# Shaping a minibinder for a SWIM-type domain

A tryptophan stands out on one helix of our target, its broad aromatic ring surrounded by glutamates. The target is a SWIM-type domain-containing protein from the Terrabacteria group, and the design is a 68-residue helical minibinder.

Target sequence: MGLIEIASGDSVWRGMDYYENHKVVSWNKSGDSTYEGVVSGSNGESYKVYIDKLHPRKSICNCAFAEGRRVVCKHMIALYFTSEPEAAKDFLKQAEEWEREEEERVKRHYEDLRKYVKSLSKAELQERLYNALVELEERRNRYW

Starting binder: KLSRREIYRLMYLVARISVLNGLDYDEFYDIFREVRRRQGEPRFSARESPRFQIRRYKAFKEAKRRLQ

A model of the two together, with the target as the first chain:
């Protein structure tokens, strides 16, 4: 599992924004799978960041979220994307594809629901509608 | 407690206001979370879906594109 998979989704997207706004002030490759750098925060603070792509939990940042913990913060993600911009490009591509697939899945779900409703006889429709209305009233009364 | 539609309308509104005030995404993220909390969202945040995360990011970027 890499840095993106270990970080929370919130940290990845916040890190992507940092990358896009050039918040990584300086960086260098420190080993075959490791980078170090300095990331600028919104409050003028600078954060010293070290990432290990092969052992993400060994990554270090002196921010309040990550200091003394084995987590991947937004600053580590920002450094990762800055040092490996193809990873940022690939992540955005995968996110767009996932979003498109999810939209299609939801659309098909409601198309199938419409087909189901259209397949019912008038008598079946009336019975199903009555039962649904009773259930909705029962839910409302249960909360009030 | 806010409905899903109300949460998305709030998201787009906060994104627009954040961009108009020169805020970055990180600042928008924190403000949006705080506004939701004050509108009665649970104090313990539930894990947000990937779809919601993507839409929140895009809401800000789209607002920035349109207003600049």
């Amino acid at each position: 599992m890499g840095l993106i998979e270990i970080a929370s989704g919130d940290s990845v997207w916040r890190g992507m924004d940092y990358y896009e706004n050039h918040k990584v002030v300086s960086w260098n490759k420190s080993g075959d799978s490791t980078y170090e750098g300095v990331v600028s925060g919104s409050n003028g603070e600078s954060y010293k960041v070290y990432i290990d792509k092969l052992h993400p939990r060994k990554s270090i940042c002196n921010c309040a979220f990550a200091e003394g913990r084995r987590v991947v913060c937004k600053h580590m993600i920002a450094l990762y994307f800055t040092s490996e911009p193809e990873a940022a490009k690939d992540f955005l591509k995968q996110a767009e594809e996932w979003e498109r697939e999810e939209e299609e899945r939801v659309k098909r779900h409601y198309e199938d629901l419409r087909k189901y409703v259209k397949s019912l006889s008038k008598a079946e429709l009336q019975e199903r509608l009555y039962n649904a209305l009773v259930e909705l009233e029962e839910r409302r009364n249960r909360y009030w | 407690k806010l409905s899903r539609r109300e949460i998305y309308r709030l998201m787009y509104l906060v994104a627009r206001i954040s961009v108009l005030n020169g805020l970055d995404y990180d600042e928008f993220y924190d403000i949006f979370r705080e506004v939701r909390r004050r509108q009665g969202e649970p104090r313990f945040s539930a894990r947000e879906s990937p779809r919601f995360q993507i839409r929140r990011y895009k809401a800000f970027k789209e607002a920035k594109r349109r207003l600049q």

All structures and outcomes here are computed, and none has been confirmed by experiment. Each variant is compared with the parent sequence, the best design up to that point.

## 1. R56W and Y57M

With R56W and Y57M, the binder is expected to bind far less tightly. In the parent, Arg56 forms a salt bridge with target Asp10, while Tyr57 rests against target Trp13 and Met16 and hydrogen-bonds to Glu20. The replacements lack the charge and the hydroxyl, and no reliable complex emerges. Either could be responsible.

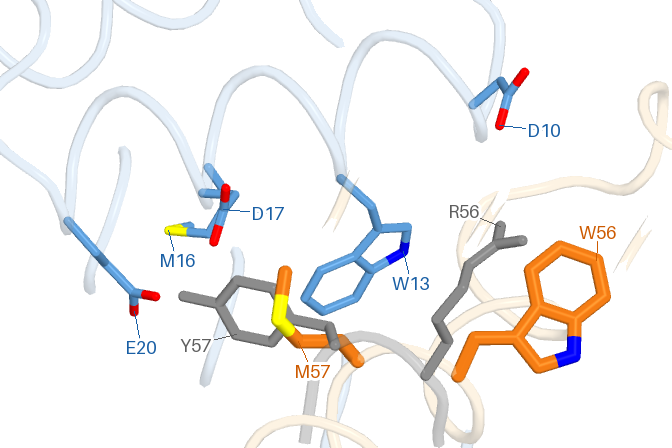
R56W and Y57M near target Asp10, Trp13, Met16 and Glu20, with old side chains gray, new ones orange and target residues blue. Only one of the repeated predictions is pictured each time, with dashes for its possible hydrogen bonds; the text follows the consensus of the predictions, so the two can differ.

## 2. R51W and R56K

The variant carrying R51W and R56K is predicted to be a much improved binder. On binder helix 3, Arg51 touched only target Glu102, whereas Trp51 spreads across target Trp98, Glu99, Glu102 and Glu103. Lys56 preserves the salt bridge to target Asp10. The broader packing is a plausible explanation, though neither mutation is tested alone. Both carry forward.

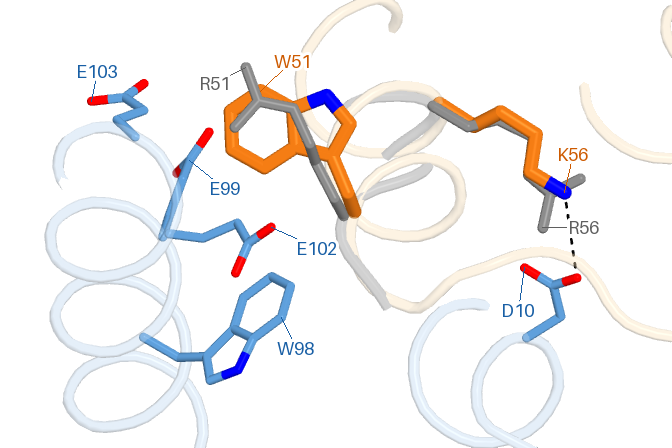
R51W and R56K with target Asp10, Trp98, Glu99, Glu102 and Glu103.

## 3. Y25F and S49Y

When Y25F and S49Y enter the parent sequence, predicted binding improves. Phe25, on helix 2, lies against target Arg14 and Asp17 as the tyrosine did. Ser49 had no lasting contact, but the longer Tyr49 hydrogen-bonds to target Asp10. Binder Arg47 also gains a salt bridge to target Glu102, while binder Asp24 loses one to target Lys23. The pair shares the credit and is kept.

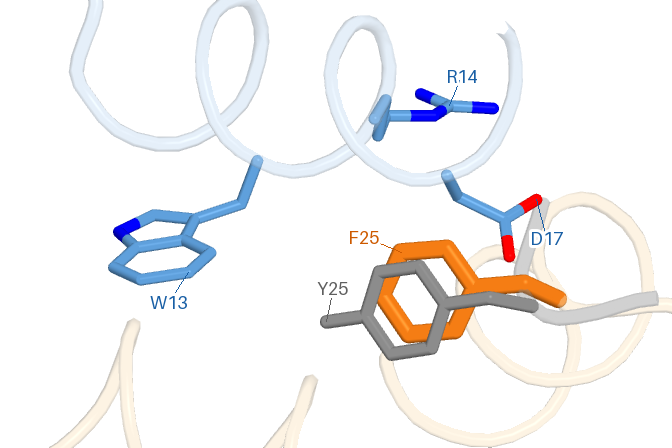
Y25F beside target Trp13, Arg14 and Asp17.

## 4. Y29W and Q53N

For Y29W with Q53N, the computed verdict is neutral. Trp29 retains the tyrosine's contacts with target Asp10 and Arg14 and adds Trp13. Position 53 trades target Gly9 for Trp13, and binder Arg33 replaces Lys56 in pairing with target Asp10. Gains and losses may cancel, and the parent stays.

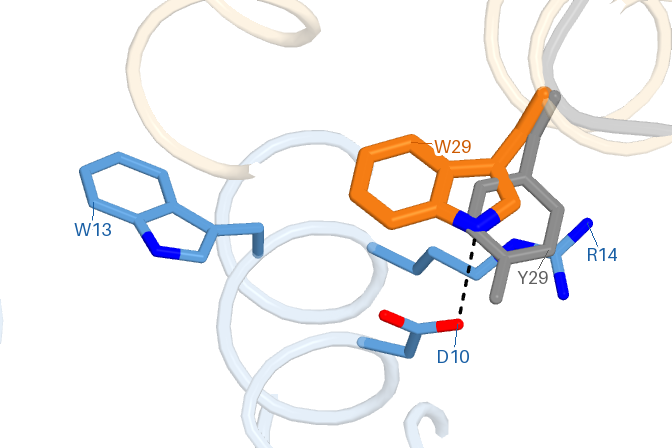
Y29W among target Asp10, Trp13 and Arg14.

## 5. R47E and P50F

In this binder, R47E and P50F are predicted to impair binding severely, leaving no trustworthy pose. Arg47 had paired with target Glu102, and Pro50 had leaned on target Trp98. Reversing a charge beside a glutamate could cause repulsion, but the bulky phenylalanine may contribute too.

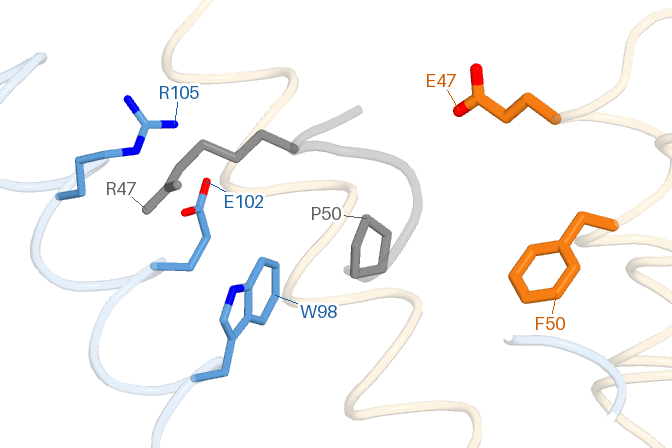
R47E and P50F laid onto the parent's pose, with target Trp98, Glu102 and Arg105.

## 6. P50R

With P50R, the binder is expected to bind more tightly. Arg50 lies against target Trp98, as proline did, and binder Asp24 regains its salt bridge to target Lys23. Arginine may suit an aromatic ring in acidic surroundings, and removing proline may steady helix 3, though the contacts establish neither idea. This becomes the parent sequence.

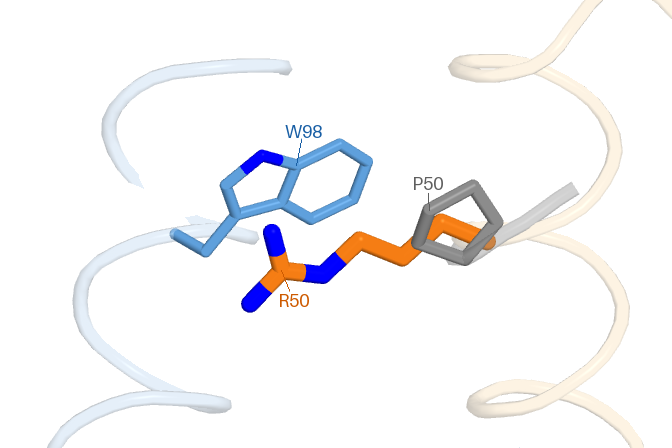
P50R next to target Trp98.

## 7. W51L

Variant W51L is modelled as roughly equivalent to its parent. Leucine keeps target Trp98 but gives up the neighboring glutamates, while binder Arg55 finds a salt bridge to target Glu103. Tryptophan's full reach therefore seems dispensable, perhaps because the new bridge compensates. The parent keeps Trp51.

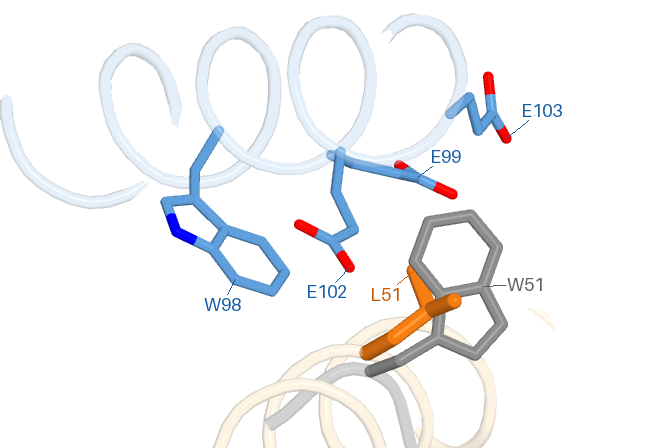
W51L facing target Trp98, Glu99, Glu102 and Glu103.

## 8. M11I and W51L

When M11I and W51L are introduced together, predicted binding declines. Leu51 covers target Trp98 and Glu99, less than tryptophan did. Position 11, on helix 1, makes no stable target contact with either side chain. Since W51L alone is neutral, suspicion falls on M11I, and the pair is dropped.

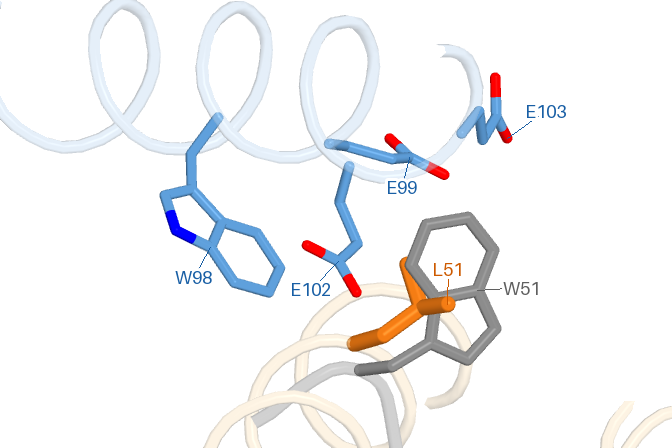
W51L alongside target Trp98, Glu99, Glu102 and Glu103.

## 9. R33K and W51L

The computed effect of R33K with W51L is about neutral. Arg33 on helix 2 sat near the like charge of target Arg14, and Lys33 stays clear of the target. Leu51 again keeps only target Trp98. Easing that apparent repulsion brings no evident benefit, so the parent stands.

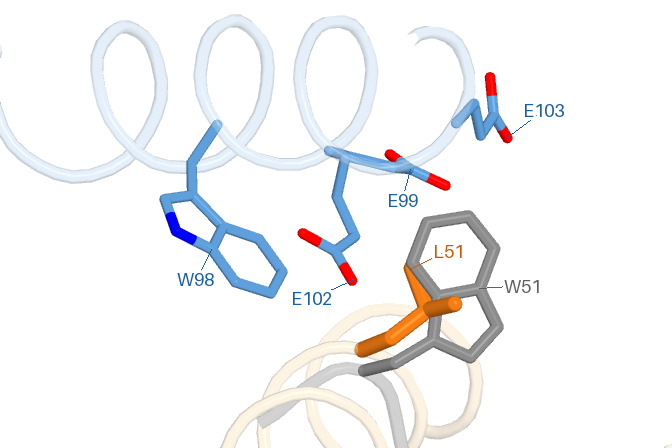
W51L with target Trp98 and nearby Glu99, Glu102 and Glu103.

## 10. E41A and Q53L

Added to this binder, E41A and Q53L are predicted to impair binding. Loop position 41 has no persistent target contact before or after. Leu53 meets target Gly9 and Asp10 as glutamine did, but binder Lys56 loses its bridge to that aspartate. A greasy side chain may be a poor neighbor for the charged pair.

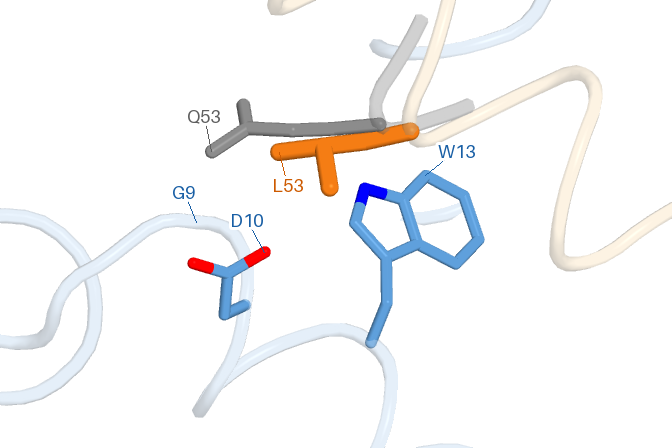
Q53L near target Gly9, Asp10 and Trp13.

## 11. R55P and K61Y

With R55P and K61Y, the binder is expected to bind far less tightly. Arg55 had formed a salt bridge with target Glu99, and Lys61 with target Asp17 and Glu20. Both charges go, proline may distort helix 3, and the model cannot place the binder with confidence.

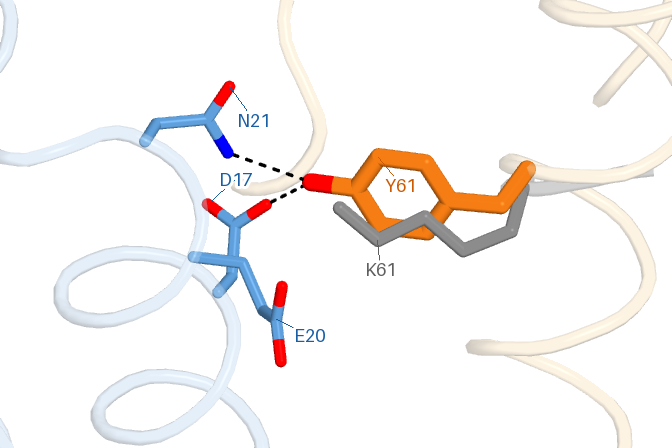
K61Y beside target Asp17, Glu20 and Asn21.

## 12. A46P

Variant A46P is predicted to bind about as well as its parent. Neither side chain holds a contact with the target. Position 46 lies near the start of helix 3, where proline is often tolerated. The mutation is not kept.

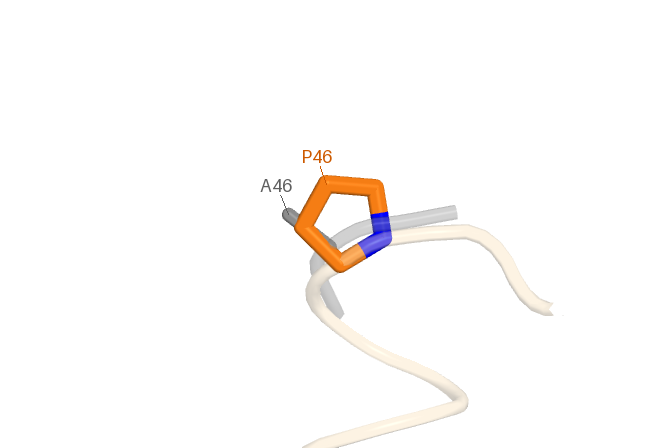
A46P, with no target residue close enough to draw.

## 13. Q53L

When Q53L alone enters the parent, predicted binding falls sharply and no dependable pose remains. Gln53 had rested against target Gly9 and Asp10, a spot that seems to prefer a polar amide. The contacts do not explain why the loss was milder alongside E41A.

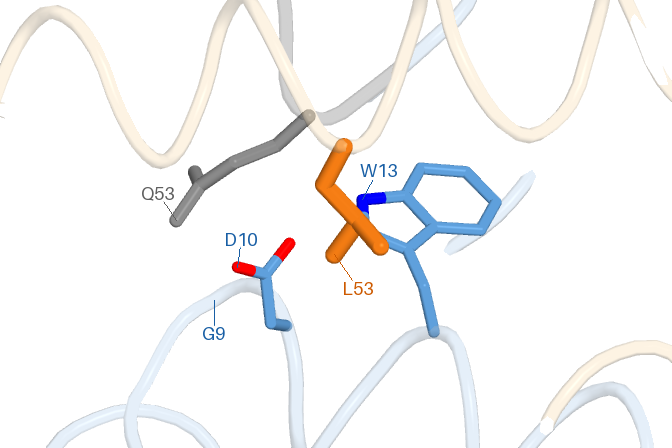
Q53L laid onto the parent's pose, with target Gly9, Asp10 and Trp13.

## 14. M11I

For M11I alone, the computed verdict is weaker binding. Position 11 still has no stable target contact, yet binder Asp24 loses its bridge to target Lys23 and binder Tyr29 its hydrogen bond to target Asp10. Branched isoleucine may alter the binder's internal packing, an indirect effect that would also fit variant 8.

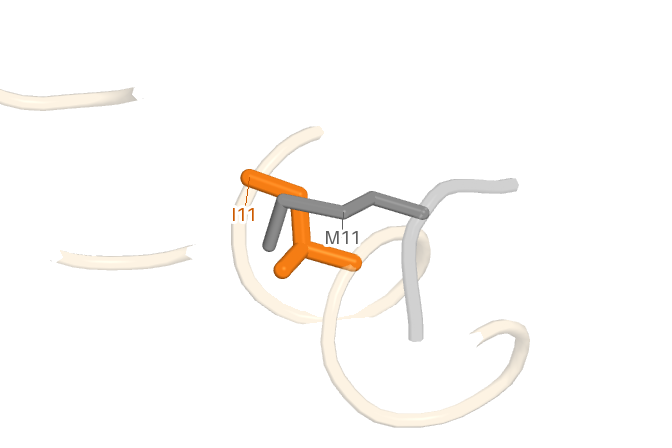
M11I, with no target residue near enough to show.

## 15. Q53L and K56E

Together, Q53L and K56E are predicted to impair binding greatly. Leu53 keeps target Gly9 but loses Asp10, and Glu56 cannot replace lysine's salt bridge to that aspartate. The binder shifts position. Charge repulsion is plausible, but Q53L alone already causes a large loss.

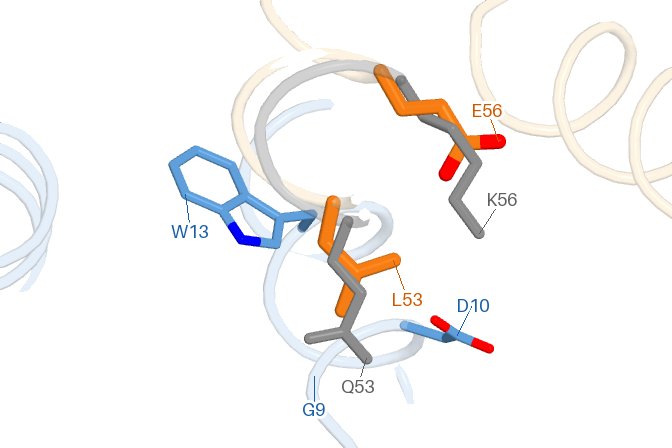
Q53L and K56E near target Gly9, Asp10 and Trp13.

## 16. R50Y and W51F

With R50Y and W51F, much weaker binding is expected. Both new rings touch target Trp98, and Tyr50 also reaches target Gly9, but position 51 loses the glutamates and the pose moves. Since leucine is tolerated at 51, the ring at 50 is a suspect, as in variant 5, though it is never isolated.

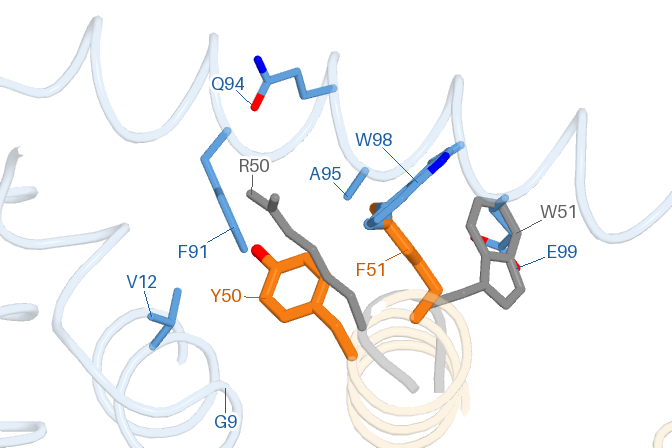
R50Y and W51F with the old binder laid onto the new pose, near target Gly9, Phe91, Trp98 and Glu99.

## 17. D30F and I54V

The variant with D30F and I54V is modelled as a weaker binder. Phe30 touches target Arg14 but cannot reproduce aspartate's salt bridge. The shorter Val54 keeps target Trp13 and Glu99 while losing Trp98. Either loss could account for the decline.

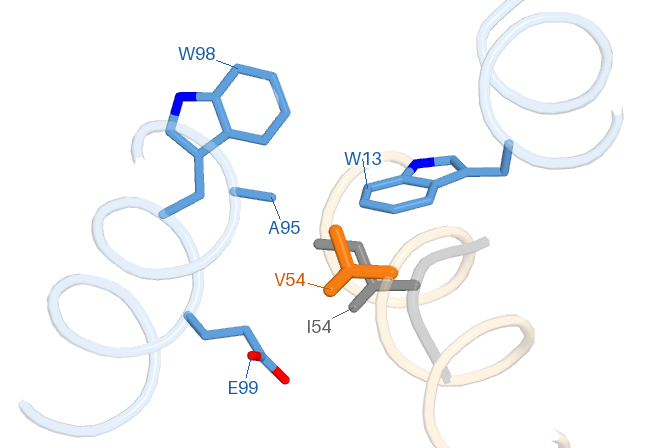
I54V among target Trp13, Ala95, Trp98 and Glu99.

## 18. Y57Q and K58R

When Y57Q and K58R are introduced, predicted binding drops steeply. The binder takes a different pose in which neither residue engages the target. Gone are Tyr57's contacts with target Trp13, Met16 and Glu20, and Lys58's bridge to target Glu99. Losing the ring seems the likelier cause, echoing variant 1, but neither variant separates it from its partner mutation.

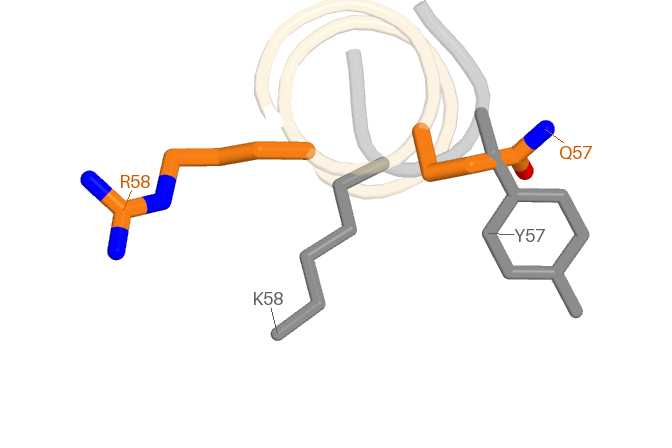
Y57Q and K58R with the old binder laid onto the new pose and no target residue close enough to draw.

## What this target wants

The best design overall is variant 6, carrying Y25F, S49Y, P50R, R51W and R56K. It has a confidently modelled interface and is predicted to bind far better than the starting sequence.

Final binder: KLSRREIYRLMYLVARISVLNGLDFDEFYDIFREVRRRQGEPRFSAREYRWFQIRKYKAFKEAKRRLQ

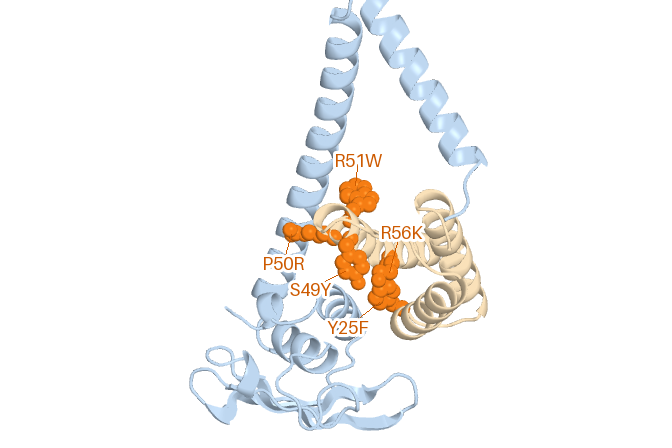
The final complex, with the target pale blue, the binder pale orange and side chains that differ from the start as orange spheres.

The predictions favor a packed center on binder helix 3. Arg50 and either tryptophan or leucine at 51 meet target Trp98, Ile54 spans target Trp13 and Trp98, and Tyr57 covers target Trp13 while hydrogen-bonding to Glu20.

Around that center, they favor complementary charges. Binder positions 47, 55, 56, 58 and 61 offer positive side chains to the target's acids, while binder Asp24, Asp26 and Asp30 answer target Lys23, Lys74 and Arg14. Binder Phe25 and Tyr29 lay rings against target Arg14, and target Asp10 takes polar neighbors in binder Tyr29, Tyr49 and Gln53.

The clearest mutations to avoid are Q53L and M11I, each predicted to weaken binding on its own. Evidence from paired mutations also argues against acids at 47 or 56, aromatic rings at 50, proline at 55, and giving up Tyr57 or the salt bridges.